# Minibinder mutants against prefoldin subunit 2

The target was prefoldin subunit 2 from Phaffomycetaceae.

Target sequence: MSQQYTEVLQVKYNQYQSTINEINAKITQLKTDEEEHKIVLETLNKTPNERKCFRMVGGALIEKNVGETIPVLDVKLSNITKTVQSLTQELKKVIEEFENWKKEKHIKIIKQ

Starting binder sequence: SPSEERLRRLAEDFAELAREIRRHLRRGRTPAGRARIRERQERILARILEAFRRDPALAPRIRRMLREFEASLTREEKRTAKSIVPELLLLLM

Predicted starting complex, target first:
């Protein structure tokens, strides 16, 4: 087997592993963001709507209240949840492609 | 400079807030401990607003301080902070 052929297989193997690791890392980050939004929303839902909050937008602090902040965080949380679901499905697809590729090339053990 | 002194004061406030949160978790989650932490948040928010009013260019440095404060907390401490002082942490969200 030529050295060039073996190098091509190793590059593709590493590319699959890199892609899977990147998707997992992003899912982990988003799940942390999801939990943080849930905790803050839970607390704000117990808070009077007229209580002052502040947002830092660009170079400005903008006064808001709890009642107008909750819908913004709900939308953000919904988007985070949808992205987690989408990335989880993409991860499953990439793992299946990797396993099929390994079977097609008869790959047994590759050192990292 | 007056801006650097305001940032130093804020950094000390954030360090104190972190210590108060840790103490609250170690000594049980008493109403008095919760009230002290909320009072600290109110002082920090007032100082942030004053610092920003005096020098709006400080906003990125204030945001970095908030991120460093949050990063200094364990997962449990962070959850506690978000339940007790959400108004402060909303600045990062």
């Amino acid at each position: 087997m030529s050295q060039q052929y073996t190098e091509v297989l190793q590059v593709k193997y590493n590319q699959y592993q890199s892609t899977i690791n990147e998707i997992n890392a992003k899912i982990t980050q988003l799940k942390t963001d999801e939990e943080e939004h849930k905790i803050v929303l839970e607390t704000l839902n117990k808070t009077p709507n007229e209580r002052k909050c502040f947002r830092m937008v660009g170079g400005a602090l903008i006064e808001k209240n709890v009642g107008e902040t909750i819908p913004v965080l709900d939308v953000k949380l919904s988007n985070i949840t949808k992205t987690v679901q989408s990335l989880t499905q993409e991860l499953k697809k990439v793992i299946e492609e990797f396993e099929n590729w390994k079977k097609e090339k008869h790959i047994k053990i590759i050192k990292q | 400079s007056p801006s650097e002194e305001r940032l130093r004061r804020l950094a000390e406030d954030f360090a104190e807030l972190a210590r108060e949160i840790r103490r609250h978790l170690r000594r049980g989650r008493t109403p008095a401990g919760r009230a002290r932490i909320r009072e600290r948040q109110e002082r920090i928010l007032a100082r942030i607003l004053e610092a920003f009013r005096r020098d709006p260019a400080l906003a990125p440095r204030i945001r970095r301080m908030l991120r460093e404060f949050e990063a200094s907390l364990t997962r449990e401490e962070k959850r506690t902070a978000k339940s007790i002082v959400p108004e402060l942490l909303l600045l990062l969200m």

All structures and binding outcomes here were computed predictions, not measurements.

## Arg38Val/Arg79Tyr

In the starting binder, the first parent, Arg38 sat near like-charged target Arg51, while Arg79 salt-bridged target Glu35 and touched Ile39. With both mutations, the predicted interaction was severely undermined. No reliable pose emerged; losing the bridge may have contributed, but neither mutation was isolated.

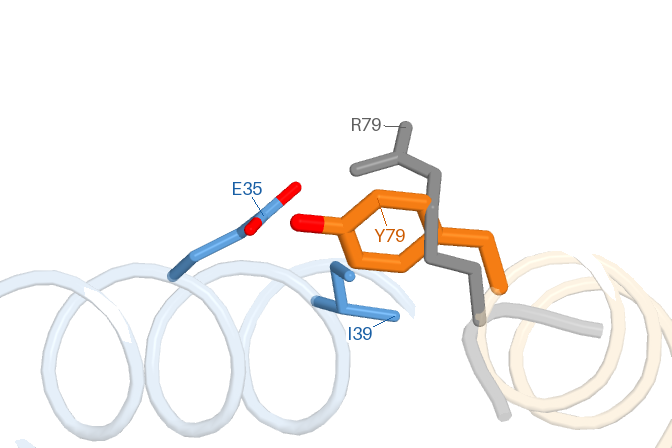
Arg79Tyr overlaid on the parent's pose near target Glu35 and Ile39, with the old side chain gray, the new orange and target residues blue. Each close-up shows one of several predicted models, with close polar atoms joined by dashes; a bond that most other predictions lack is treated as absent in the text.

## Leu49Phe/Glu87Asp

Leu49 in binder helix 2 rested on target strand residues Phe54 and Leu61; Glu87 in helix 5 paired with target Arg51. The mutant lost predicted affinity. Its placement was uncertain, though phenylalanine may have crowded the strands.

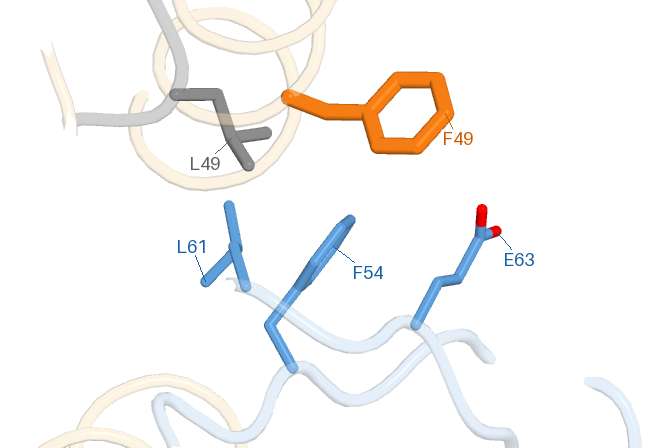
Leu49Phe near target Phe54, Leu61 and Glu63.

## Lys82Tyr

Lys82 in binder helix 4 lay against target helix residues Glu36 and Val40. Lys82Tyr was likely an improvement, and the mutant became the parent. Tyrosine kept both contacts and added target Ile39, suggesting that a ring covered this hydrophobic patch better.

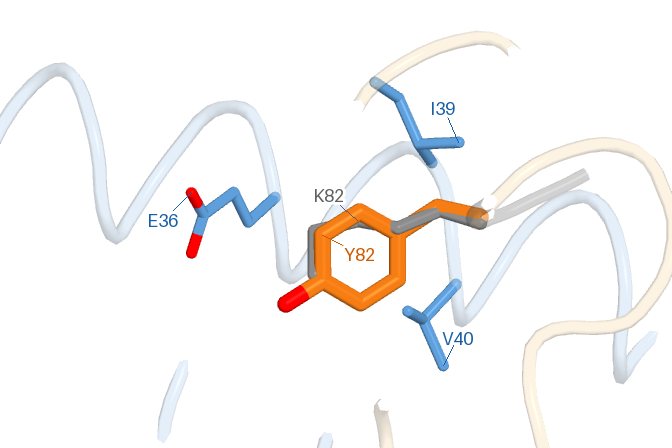
Lys82Tyr beside target Glu36, Ile39 and Val40.

## Glu42Ala/Tyr82Phe

Binder Glu42 paired with target Arg51, and Tyr82 covered target Glu36, Ile39 and Val40. These mutations greatly weakened the modelled interaction. Without a dependable pose, the loss of the salt bridge could not be distinguished from that of the hydroxyl.

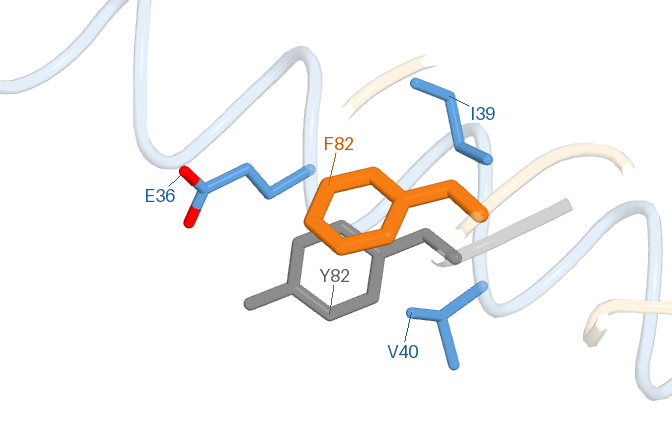
Tyr82Phe overlaid on the parent's pose near target Glu36, Ile39 and Val40.

## Arg75Tyr/Tyr82His

In binder helix 4, Arg75 salt-bridged target Glu35, beside the patch under Tyr82. The mutant was predicted to lose affinity. Tyr75 hydrogen-bonded to target Glu35, His82 no longer touched target Glu36, and binder Ser83 lost a backbone hydrogen bond to target Thr43. Weaker charge pairing and a smaller ring were both plausible causes.

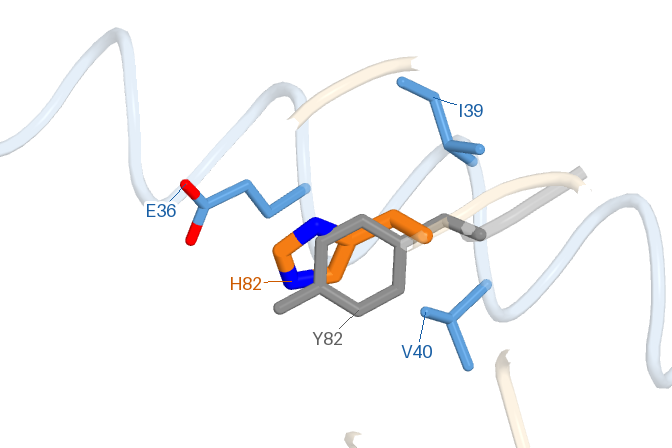
Tyr82His beside target Glu36, Ile39 and Val40.

## Glu42Trp/Glu87Tyr

Both binder glutamates formed salt bridges with target Arg51. The aromatic pair was likely a major setback. The mutant could not be placed confidently, perhaps because bulky rings replaced both of that arginine's partners at once.

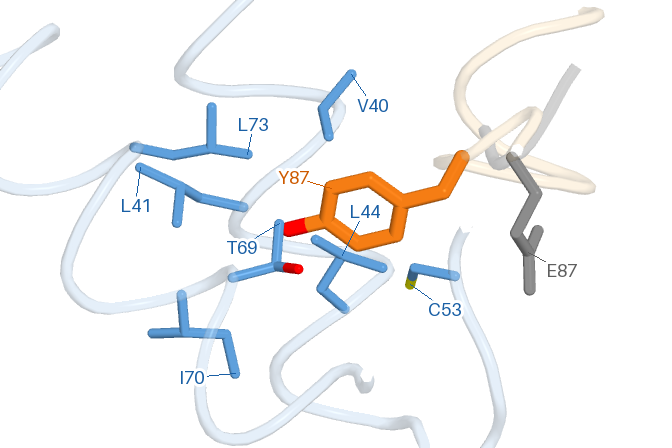
Glu87Tyr overlaid on the parent's pose near target Leu44, Cys53, Thr69 and Leu73.

## Leu49Gly/Met93Asp

Binder Leu49 touched target Phe54 and Leu61. The binder's terminal Met93 touched target Glu36, His37 and Val40, with backbone hydrogen bonds to Arg55 and Lys76. The mutant lost computed affinity. Asp93 salt-bridged target Arg55 and Lys76, but Gly49 made no lasting contact, and binder Phe52 and Leu91 left target Met56. The new bridges apparently could not replace the hydrophobic packing.

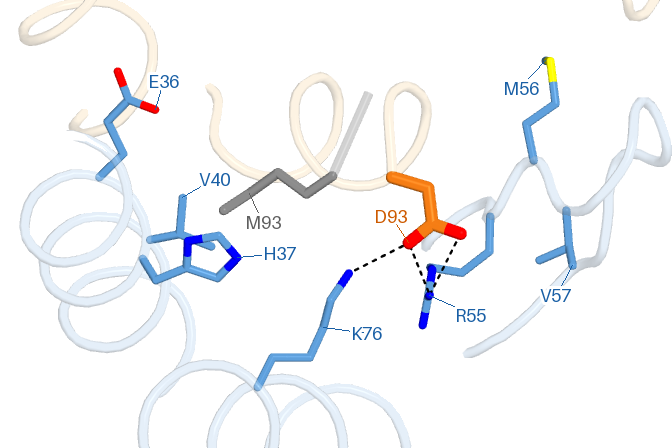
Met93Asp among target His37, Val40, Arg55 and Lys76.

## Tyr82Asp

The parent's Tyr82 spanned target Glu36, Ile39 and Val40. Tyr82Asp was likely a severe setback. No trustworthy pose remained; aspartate probably left the hydrophobic patch uncovered while repelling target Glu36.

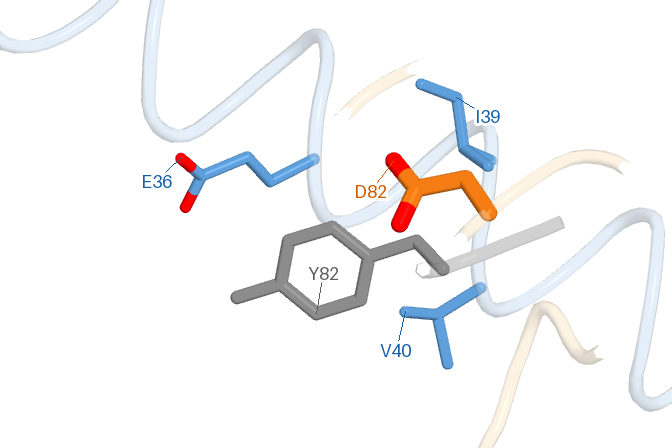
Tyr82Asp overlaid on the parent's pose near target Glu36, Ile39 and Val40.

## Ile62Tyr/Leu90Phe

Ile62 in binder helix 3 grazed target Met56; Leu90 in helix 5 nestled among target Cys53, Thr69 and Leu73. Due to these mutations, the predicted interaction was badly undermined. Tyr62 had no stable contact, and Phe90 traded target Cys53 for Phe54 and Arg55. The ring may have fitted leucine's site poorly, though the contacts did not explain so large a drop.

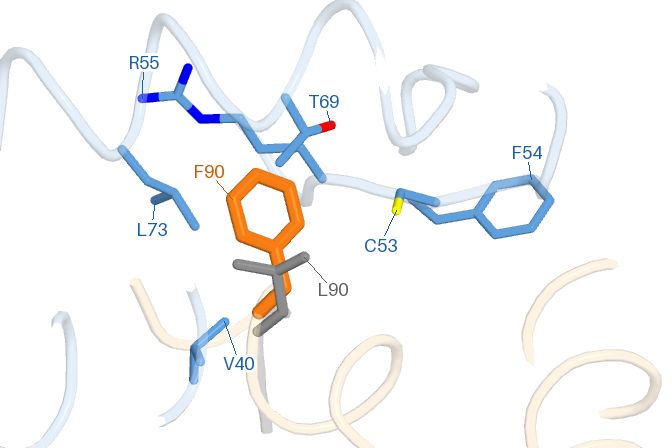
Leu90Phe among target Cys53, Phe54, Arg55, Thr69 and Leu73.

## Lys78His/Pro86Met

Binder Lys78 brushed target Glu36, and Pro86, at the start of helix 5, sat on target Val40 and Thr43. The mutant lost much of its predicted affinity. It had no reliable pose, possibly because proline's compact, rigid ring had helped position that helix.

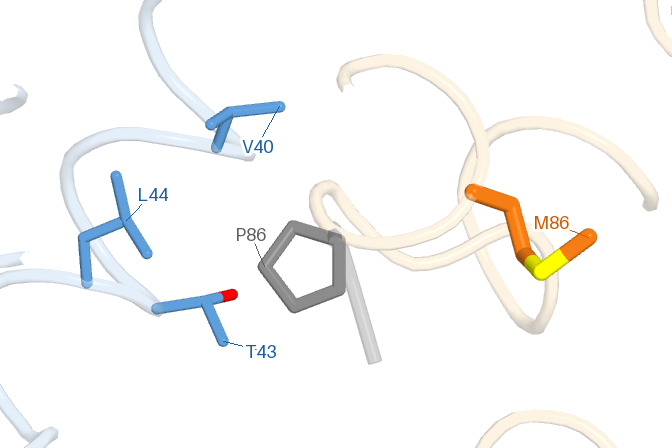
Pro86Met overlaid on the parent's pose near target Val40, Thr43 and Leu44.

## Leu66Trp/Met93Tyr

Binder Leu66 scarcely reached target Met56, while Met93 lay on target Glu36, His37 and Val40. The pair was likely a setback. Trp66 found no steady partner, Tyr93 settled on target His37 and Leu73, and binder Tyr82 left target Glu36 for Thr43. The added bulk may have shifted the binder along the target helix.

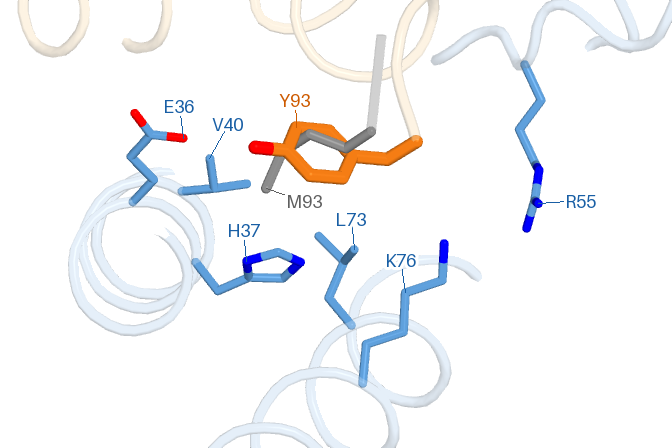
Met93Tyr among target His37, Val40, Arg55 and Leu73.

## Tyr82Phe/Leu91Met

Binder Tyr82 covered target Glu36, Ile39 and Val40; Leu91 lay along target Phe54, Arg55 and Met56. The pair was likely a wash and was not kept. Phe82 retained tyrosine's contacts, while Met91 traded target Arg55 for Leu61 and formed a backbone hydrogen bond with Met56. The hydroxyl seemed dispensable, casting suspicion on Glu42Ala in the earlier pairing.

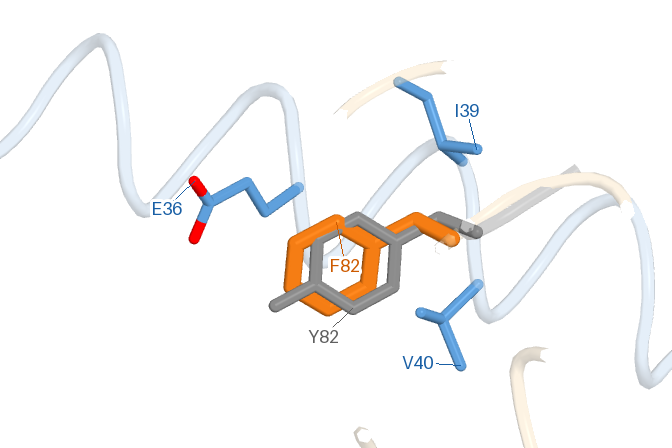
Tyr82Phe beside target Glu36, Ile39 and Val40.

## Glu70Arg/Glu87Asp

Glu70 in binder helix 3 sat near like-charged target Glu36, and Glu87 paired with target Arg51. With these mutations, the predicted interaction was reinforced, and both were carried forward. Arg70 salt-bridged target Glu36, while Asp87 kept the existing bridge. Turning repulsion into attraction was the likelier cause, although it was not tested alone.

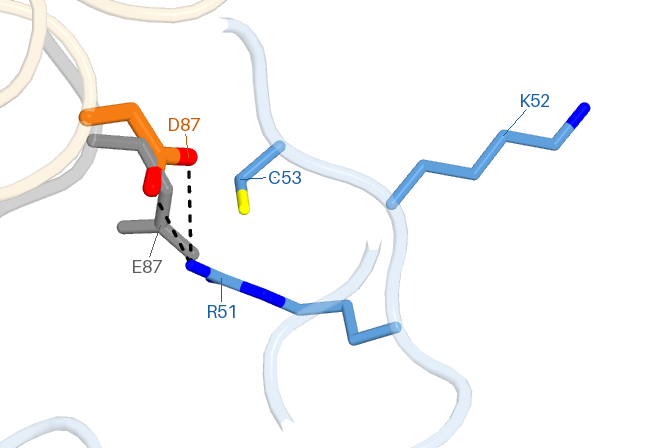
Glu87Asp near target Arg51, Lys52 and Cys53.

## Ile48Phe/Asp87Ile

Binder Ile48 grazed target Leu61, and Asp87 paired with target Arg51. The mutant kept its predicted affinity, and the parent stayed. Phe48 reached target Met56 and Leu61, and Ile87 lay against target Arg51 and Cys53. Binder Glu42 took over the salt bridge, which may have offset the loss of aspartate.

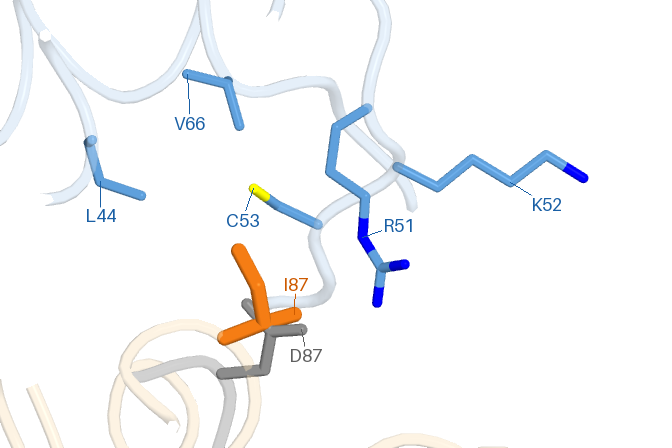
Asp87Ile near target Leu44, Arg51 and Cys53.

## Arg70Ile/Leu90Lys

Binder Arg70 paired with target Glu36, and Leu90 contacted target Cys53, Thr69 and Leu73. This combination was likely a large setback. No convincing pose formed, plausibly because a salt bridge disappeared while a charge entered a mostly nonpolar site.

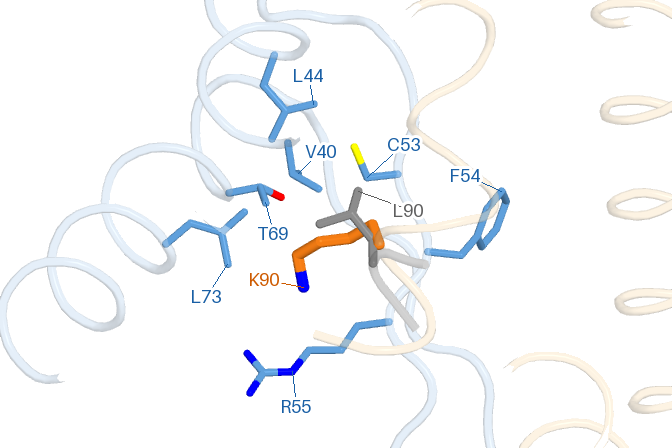
Leu90Lys among target Val40, Cys53, Thr69 and Leu73.

## Leu89Arg

Leu89 in binder helix 5 had no consistent target contact. Due to Leu89Arg, the modelled interaction was reinforced, and this mutant became the parent. Arg89 salt-bridged target Asp33 and Glu36 and touched Val40. Its length and charge apparently let it engage an acidic patch that leucine could not.

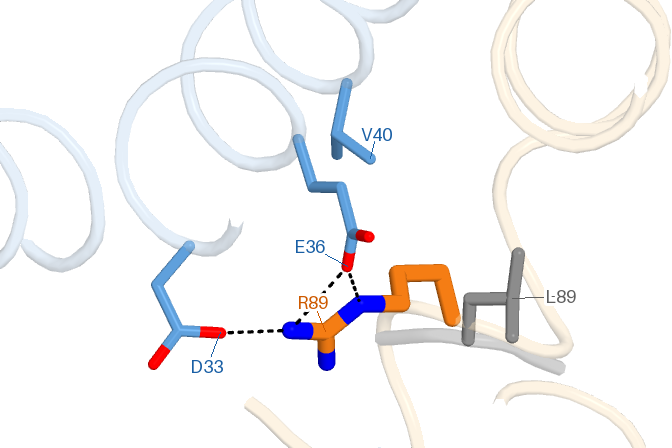
Leu89Arg beside target Asp33, Glu36 and Val40.

## Leu49Ile/Lys78Arg

Binder Leu49 touched target Phe54 and Leu61, and Lys78 by now salt-bridged target Glu36. The mutant's expected affinity held steady, and it was not adopted. Ile49 and Arg78 kept those partners, probably because both mutations preserved the side-chain chemistry.

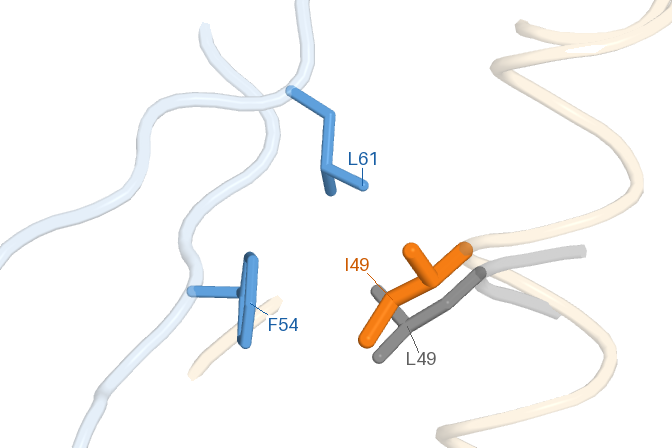
Leu49Ile beside target Phe54 and Leu61.

## Phe52Val/Tyr82Arg

Phe52 in binder helix 2 covered target Met56, Gly59, Ala60 and Leu61; Tyr82 touched target Glu36 and made a backbone hydrogen bond to Thr43. The pair was likely a major setback. Val52 retained only target Leu61, and binder Ala59 and Arg63 lost contacts with the target's Gly58–Gly59 loop. Arg82 salt-bridged target Glu36 and touched Ile39, apparently too little to compensate.

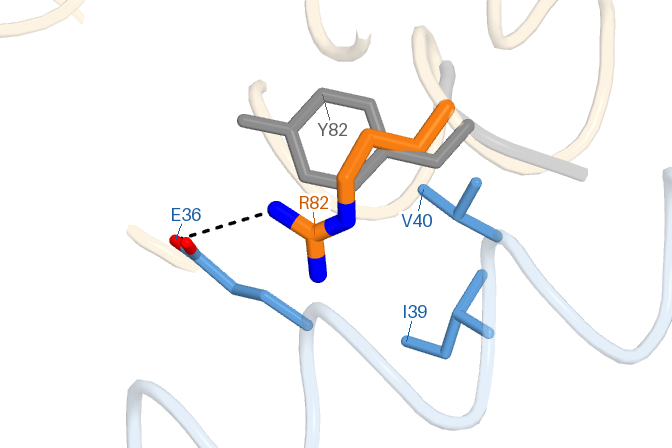
Tyr82Arg beside target Glu36, Ile39 and Val40.

## Arg79Tyr/Val85Phe

Binder Arg79 paired with target Glu35 and touched Ile39, while Val85, in a binder loop, brushed target Arg51. The mutant gained predicted affinity and was kept. Tyr79 retained only target Ile39, and Phe85 still made only glancing contact. Binder Pro86 gained target Leu44, and Leu90 shifted from target Val40 and Leu44 to Arg55 and Thr69. These contacts did not clearly explain the gain, and Arg79Tyr had fared very differently alongside Arg38Val, so context probably mattered.

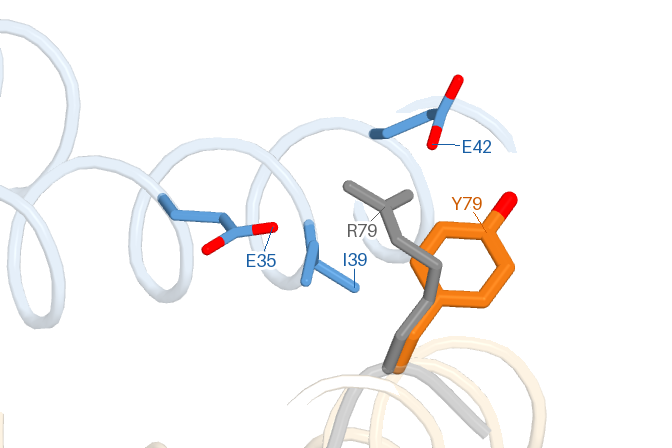
Arg79Tyr near target Glu35, Ile39 and Glu42.

## Glu70Arg/Arg79Tyr/Lys82Tyr/Val85Phe/Glu87Asp/Leu89Arg

The best design carried these six mutations and was predicted to bind far better than the start.

Final binder sequence: SPSEERLRRLAEDFAELAREIRRHLRRGRTPAGRARIRERQERILARILEAFRRDPALAPRIRRMLREFRASLTREEKYTAYSIFPDLRLLLM

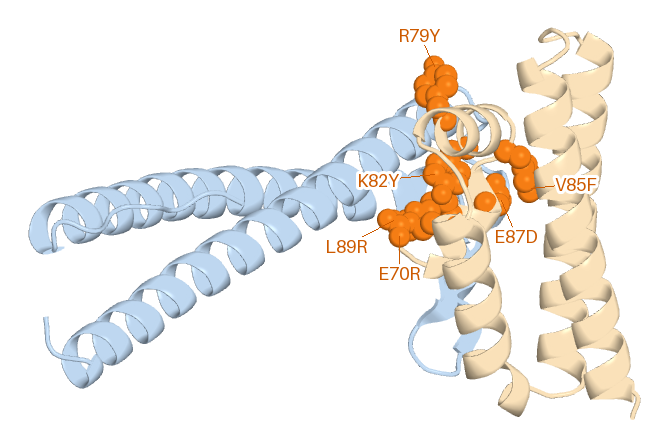
The final complex, with the target pale blue, the binder pale orange and side chains differing from the start as orange spheres.

## What the predictions favored

The predictions favored positive charge facing target Asp33, Glu35 and Glu36, supplied by binder Arg70, Arg75, Arg89 and lysine or arginine at 78. The neighboring hydrophobic face, target Ile39, Val40 and Leu44, suited tyrosine or phenylalanine at binder position 82, proline at 86 and, in the final context, tyrosine at 79.

Along the target's strands and loop from Cys53 to Leu61, the favored binder residues were hydrophobic: leucine or isoleucine at 49, phenylalanine at 52, leucine at 90 and leucine or methionine at 91. Binder Arg63 added a hydrogen bond to the loop's backbone. Target Arg51 appeared to prefer an acidic partner, from binder position 87 or 42.

The clearest thing to avoid was an acid near target Glu36, especially at binder position 82. Paired mutations also argued, less directly, against shrinking binder residues 49 or 52, putting a charge or ring at 90 or 93, and replacing both acids near target Arg51 with aromatics.